User: How does this starting nanobody sit on its target, a lasso peptide biosynthesis B2 protein from Solirubrobacterales?

Target: MRRRPEIADARAAWWTWRAVRDVRAQLRAGAVRDVRVPAPPAVPERAGRAVRLILRRESPSCFERSLVLQRWLAAQGQPVDLIVGTEGGARGNFTAHAWLDGESQPDGHRYVEMLRLAP

Starting binder: QVQLVESGGGLVQAGGTLKLSCAASGSIEDFLIMAWYRQAPGKQRELVASIAINGNIDYADSVKGRFTISKDNAENTLYLRMNSLKPEDTAVYYCKAKRIGPGGYEPYWGQGTQVTVSS

In silico complex, binder last:
Amino acid sequence: MRRRPEIADARAAWWTWRAVRDVRAQLRAGAVRDVRVPAPPAVPERAGRAVRLILRRESPSCFERSLVLQRWLAAQGQPVDLIVGTEGGARGNFTAHAWLDGESQPDGHRYVEMLRLAP
Amino acid sequence: QVQLVESGGGLVQAGGTLKLSCAASGSIEDFLIMAWYRQAPGKQRELVASIAINGNIDYADSVKGRFTISKDNAENTLYLRMNSLKPEDTAVYYCKAKRIGPGGYEPYWGQGTQVTVSS
């Protein structure tokens, strides 16, 4: 018997909420390369709308958001690398940003890739 | 969290050499960028040299060819070797680093070490 779509969305949302908090706890304790995002529930791809909604609501850092979304996509058979890039160098306002490979950068920044993390 | 402590400053005659160290209390392998800044009396703090996680190095024009930045991941230490020192290099030298942390990218500053170059 198939589960109702609303239950799948709720499970994905709950997982996303917990995943953000788990990632934050791990970042406080250790190295970025050692962070492990908990496995998402086995739910249909459409539940990814709930994942993205919770990510927007919880306002995670771009790195935290990218880690959680990367894990979700990998579980959906869509593995993508996480990229950390920087702009401005150390001479001025050094900024860093994290995103998933293939995402557009809407604010026109020219980031230099510094780190790439596979799922 | 991570503490940065500078050492190796002192008084040196023009034309001399000094090597500054910045010891971190934890691993430096995940720092996106580490850098040396300096602040001379009555002047703004300025970048001297930086080394990024991808190996990219940048120098201020005033120190190119005279200063060398390096790091040792095994000893969690950043270095600045300063050759052909000039009186205008007189300043407090600061270590800065930026890593990925919970909620965003975290800057760390050392307390500084005085370098004085006499004519």

Reply: Every structure and binding effect described here is computed rather than measured. Numbering is sequential along each chain, with no antibody scheme.

In the binder's CDR1 loop, Asp30 forms a salt bridge with target Arg33, Leu32 touches target Val84, and Ile33 meets target Ala90 and Phe94. CDR2 residues Ala52, Ile53 and Asn54 gather around target Met114. In CDR3, Ile100 lies against target Val32 and Phe63, Pro102 against a target helix, and Tyr105 against target Cys62 and Ala96. Framework Leu47 reaches target Ala90 and Arg91.

Each mutant is built on and compared with the reference, the best design so far.

User: Binder Glu29, in CDR1, only grazes target Arg33. Does E29I send binding up, down, or leave it flat?

Reply: Down, by prediction, so Glu29 stays. Isoleucine also just grazes Arg33, while binder Ile100 and Tyr105 gain contacts with target Val84 and Phe94, respectively. These contacts do not explain the loss.

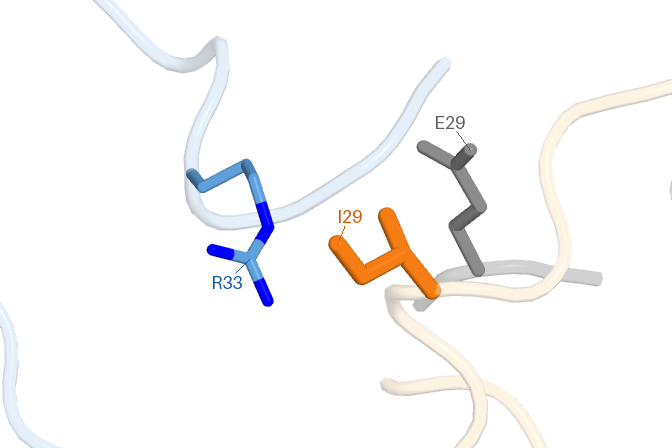
E29I is shown with the old side chain in gray, the new one in orange and target Arg33 in blue. Dashes in these pictures mark polar contacts in a single prediction; the text goes by what most predictions agree on, which may be fewer bonds.

User: Binder Asn54, in CDR2, rests on target Met114. Rate N54A as positive, negative, or null for affinity.

Reply: Strongly negative, the prediction says. The mutant cannot be placed reliably on the target. Asparagine may supply packing or support for the loop that alanine cannot.

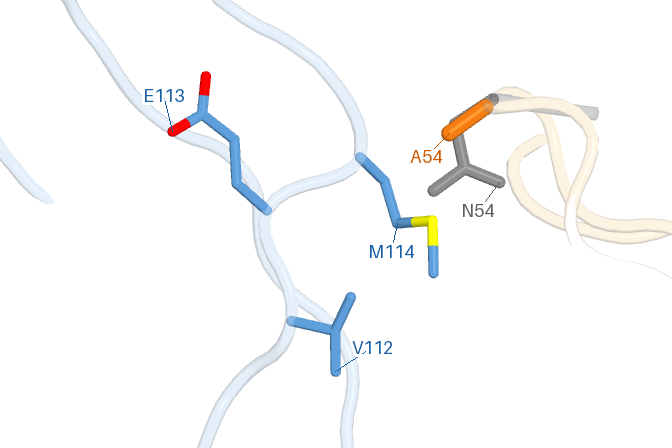
N54A is shown with target Val112, Glu113 and Met114.

User: Binder Pro102, in CDR3, lies against target Arg24, Leu27 and Arg28. Does P102W bind more tightly than the reference?

Reply: No, it is predicted to bind far less tightly. No dependable bound arrangement emerges. Proline's compact ring probably shapes the turn and fits against the helix, where tryptophan may be too large.

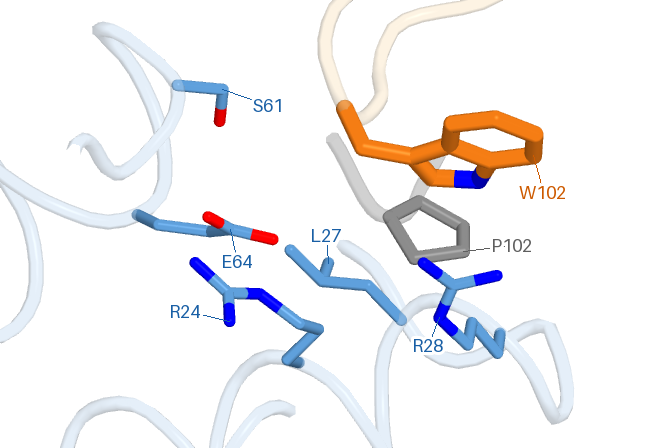
P102W is shown with target Arg24, Leu27, Arg28, Ser61 and Glu64.

User: Binder Leu32, in CDR1, touches target Val84. Does binding survive L32M intact?

Reply: No, predicted binding weakens greatly, and the binder's placement becomes uncertain. Both residues are hydrophobic, so leucine's branched shape may be what matters.

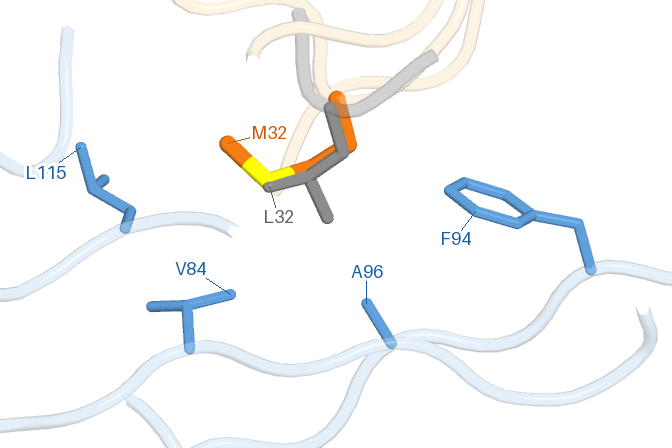
L32M is shown with target Val84, Phe94, Ala96 and Leu115.

User: Binder Gly101, in CDR3, brushes target Leu27 and Glu64. Predict the effect of G101R on complex formation.

Reply: Complex formation is predicted to be strongly disfavoured, with no trustworthy structure to inspect. The turn may need glycine's backbone freedom, or lack room for a large side chain.

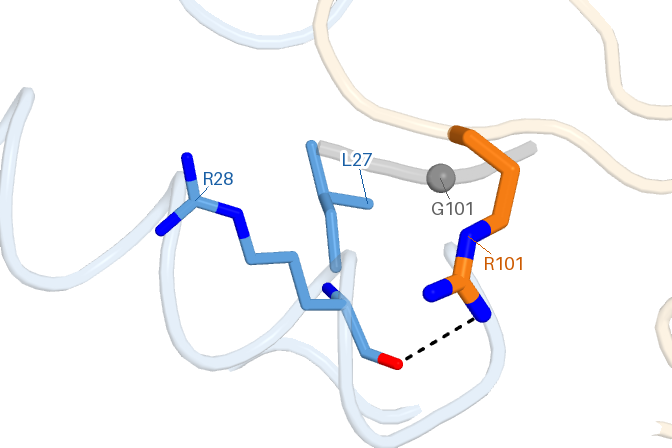
G101R is shown with target Leu27 and Arg28.

User: Binder Tyr105, in CDR3, contacts target Cys62 and Ala96. Is Y105L better, worse, or the same as the reference for binding?

Reply: Better, as modelled, and this mutant becomes the reference. Leu105 settles against target Phe94, Thr95 and Ala96. Binder Ile100 reaches target Val84, and binder Pro102 gains a backbone hydrogen bond to target Ser61, although hydrogen bonds from binder Arg99 and Gly103 to target Leu27 and Glu64 disappear. A smaller aliphatic side chain may fit this strand better than a ring.

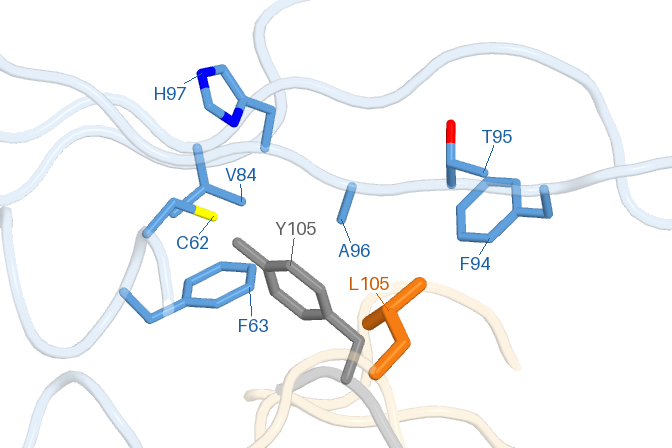
Y105L is shown with target residues including Cys62, Phe94, Thr95 and Ala96.

User: Binder Glu29 now makes a backbone hydrogen bond to target Arg33. Up, down, or flat: how does E29A affect binding?

Reply: Flat, or nearly so, in the prediction, and the reference stands. Alanine only skims Arg33, which suggests that neither that bond nor glutamate's charge contributes much.

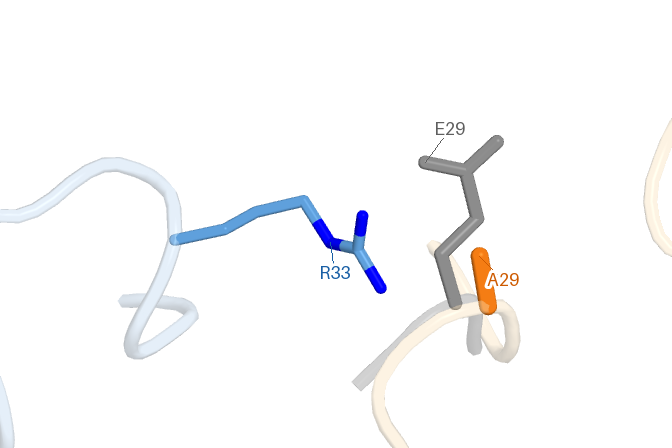
E29A is shown with target Arg33.

User: Binder Gly101 now brushes only target Leu27. Rate G101Y as positive, negative, or null for affinity.

Reply: Negative, most likely, with a large predicted loss and no reliable placement. Arginine and tyrosine differ chemically yet fare alike, pointing to limited space or a need for glycine's flexibility.

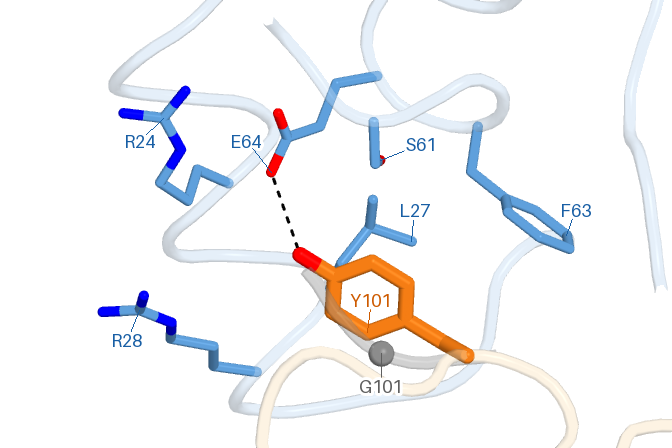
G101Y is shown with target residues including Leu27, Phe63 and Glu64.

User: Binder Ile53, in CDR2, sits against target Met114 and Leu115. Does I53F bind more tightly than the reference?

Reply: No, it is expected to bind about as tightly, and is not kept. Phenylalanine retains both partners, while binder Leu32 loses target Val84 and binder Tyr37 loses a hydrogen bond to the backbone of target Ala90. Extra bulk seems to bring no net benefit.

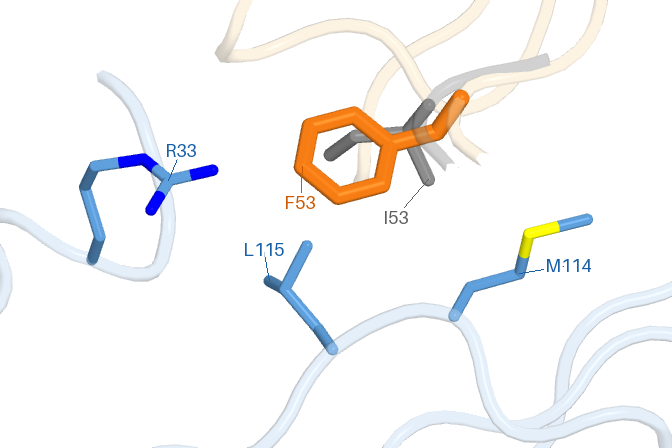
I53F is shown with target Arg33, Met114 and Leu115.

User: I53M replaces that same isoleucine beside target Met114 and Leu115. Does binding survive intact?

Reply: Yes, and predicted binding improves, so I53M joins Y105L in the reference. Met53 touches the same two residues. Its flexible chain may follow their surface more closely, though the contacts alone do not explain the gain.

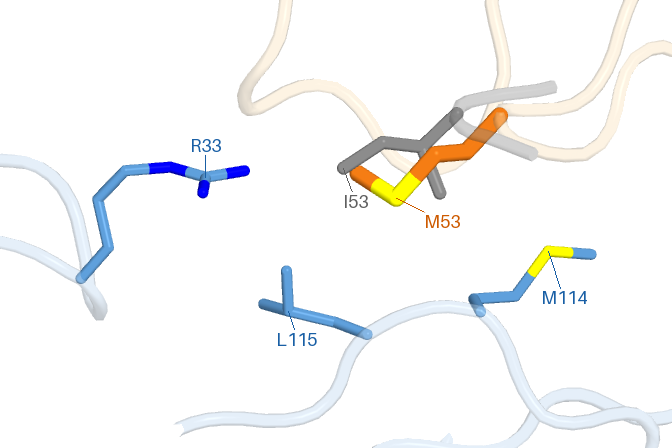
I53M is shown with target Arg33, Met114 and Leu115.

User: Binder Ile100, in CDR3, nestles among target Val32, Phe63 and Val84. Predict the effect of I100L on complex formation.

Reply: It is predicted to be strongly disfavoured. Leucine keeps those partners, and binder Ala52 gains contact with target Met114, so the loss has no evident cause in the contacts. This hydrophobic patch may prefer isoleucine's branch close to the backbone.

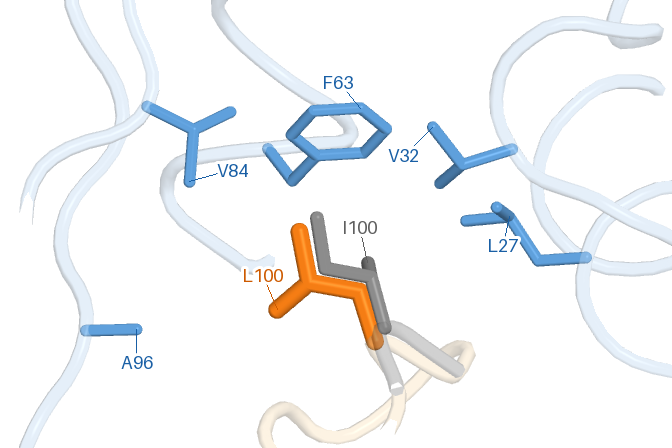
I100L is shown with target residues including Val32, Phe63 and Val84.

User: Binder Leu105 lies along target Phe94, Thr95 and Ala96. Is L105F better, worse, or the same for binding?

Reply: Worse than the reference, by prediction. The binder shifts, and Phe105 meets target Cys62, Val84, Ala96 and His97. Contacts form elsewhere, but binder Leu32 and Ile33 lose target Phe94 and Ala90, respectively. As with tyrosine, a ring seems to seat the binder less well than leucine does.

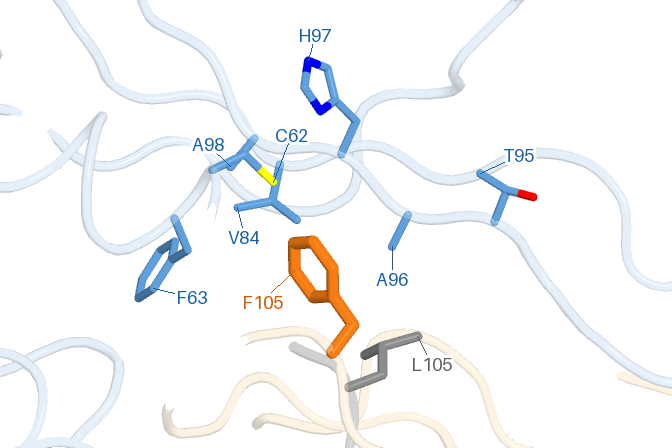
L105F is shown with target residues including Cys62, Val84, Ala96 and His97.

User: Binder Asp58, in CDR2, forms a salt bridge with target Arg91. Is binding up, down, or flat with D58F?

Reply: Down sharply, as computed. Phenylalanine leans on Arg91 but cannot pair with its charge. Among other changes, binder Tyr59 loses its backbone hydrogen bond to that arginine. Packing apparently cannot replace these polar links.

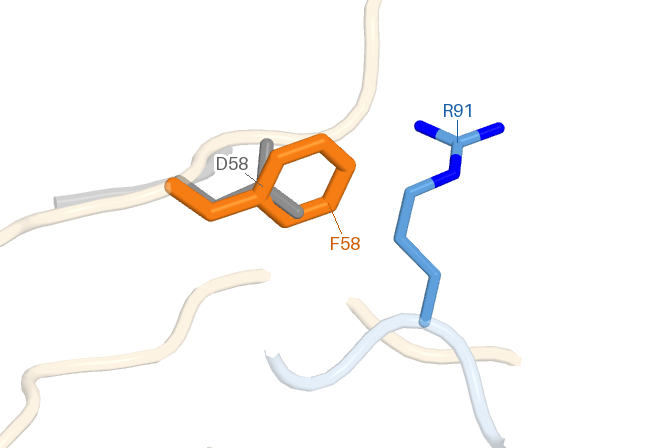
D58F is shown with target Arg91.

User: Binder Gly103, in CDR3, lightly touches target Ser61. Rate G103P as positive, negative, or null for affinity.

Reply: Strongly negative, according to the prediction. Proline finds no stable contact and the binder moves. Binder Arg99 gains hydrogen bonds to the target backbone, but binder Ile33 and Leu47 leave target Ala90, and binder Tyr59 loses its bond to target Arg91. Proline's restricted backbone probably reshapes the turn.

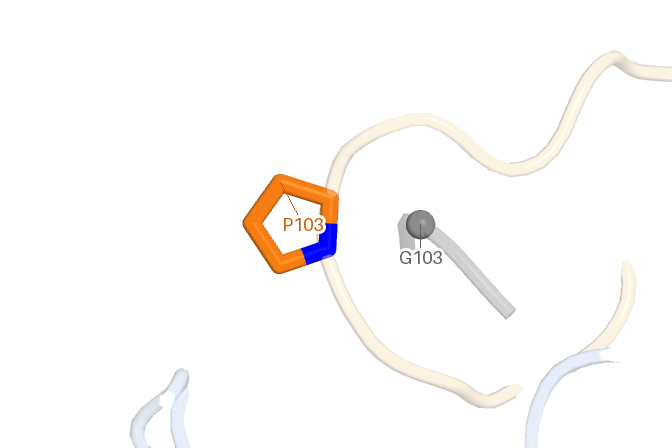
G103P is shown with the old binder laid onto the new pose and no target residue close enough to draw.

User: Binder Tyr59, in CDR2, makes that backbone hydrogen bond to target Arg91. Does Y59F bind more tightly than the reference?

Reply: No, about as tightly in the prediction, so Tyr59 stays. Phenylalanine preserves the bond, which does not involve tyrosine's hydroxyl.

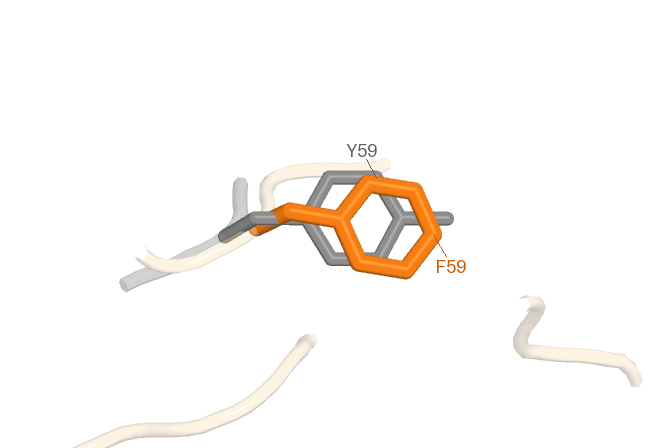
Y59F is shown with no target residue close enough to draw.

User: Binder Gly104, in CDR3, has only glancing contact with target Phe63. Does binding survive G104V intact?

Reply: No, modelled binding weakens. Valine reaches target Ala96, and binder Leu32 and Ala52 gain contacts, but binder Arg99 and Pro102 lose target Gly30 and Arg24, respectively. A branched residue may strain the loop enough to outweigh the added packing.

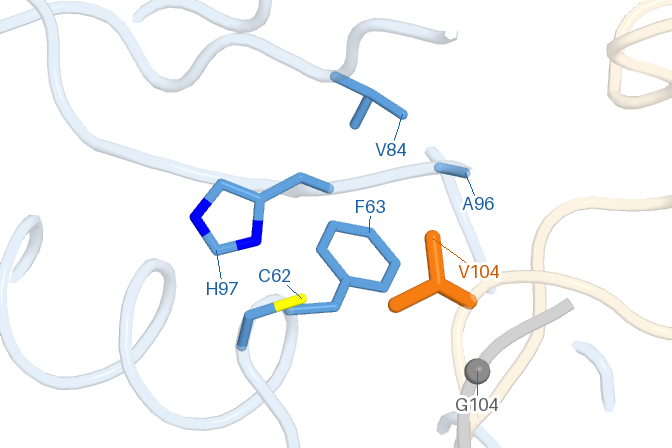
G104V is shown with target residues including Phe63 and Ala96.

User: Binder Ala52, in CDR2, scarcely reaches target Met114 in the reference. Predict the effect of A52L on complex formation.

Reply: Complex formation is predicted to be favoured, and the mutation is kept. Leu52 contacts both target Phe94 and Met114, while binder Leu32 gains target Thr86. The longer hydrophobic side chain probably fills space that alanine leaves open.

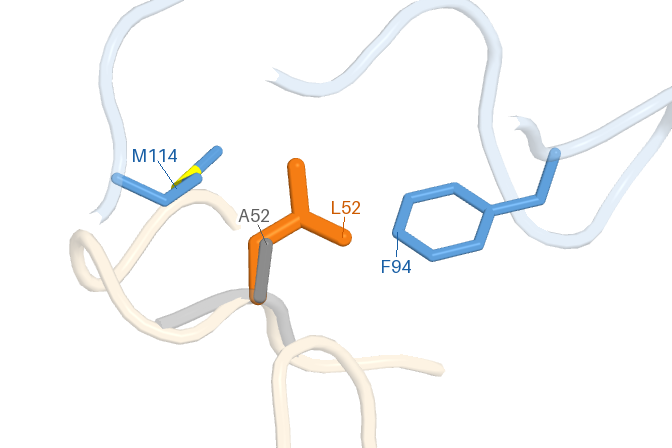
A52L is shown with target Phe94 and Met114.

User: Which design is best overall?

Reply: The one carrying A52L, I53M and Y105L. Its predicted binding is far better than that of the starting design, and its interface is modelled with confidence.

Final binder: QVQLVESGGGLVQAGGTLKLSCAASGSIEDFLIMAWYRQAPGKQRELVASILMNGNIDYADSVKGRFTISKDNAENTLYLRMNSLKPEDTAVYYCKAKRIGPGGLEPYWGQGTQVTVSS

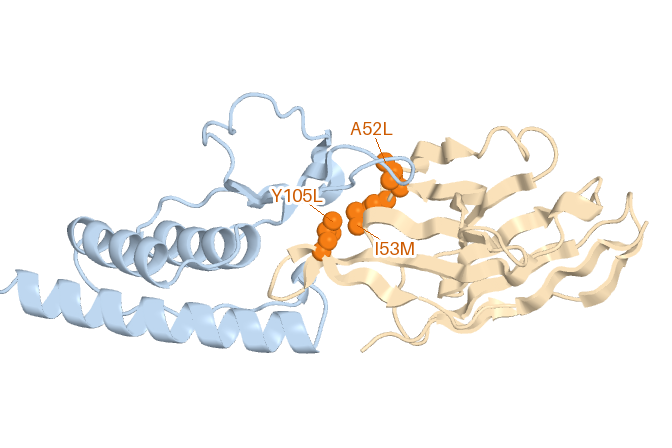
The final complex is shown with the target in pale blue, the binder in pale orange and the side chains from A52L, I53M and Y105L as orange spheres.

User: What does this target want from a binder?

Reply: The predictions favour nonaromatic hydrophobic side chains of particular shapes. Binder Leu52 spans target Phe94 and Met114, binder Met53 covers target Met114 and Leu115, and binder Leu105 follows target Phe94 through Ala96. They also favour keeping binder Leu32 against target Val84, Thr86 and Phe94, and binder Ile100 against target Val32, Phe63 and Val84. Even the conservative mutations L32M and I100L are costly.

Around this core, acidic residues meet the target's arginines. Binder Asp58 pairs with target Arg91, and binder Asp30 with target Arg33, though no mutant tests the latter pair. Binder Asn54 is preferred to alanine beside target Met114.

At the tip of CDR3, the predictions favour keeping Gly101, Pro102, Gly103 and Gly104, with the proline against the target helix. They argue against bulkier or stiffer residues in that turn, aromatic rings at binder positions 58 and 105, and isoleucine at binder position 29. Added contacts alone do not ensure better predicted binding, so each side chain has to be judged by how the whole interface responds.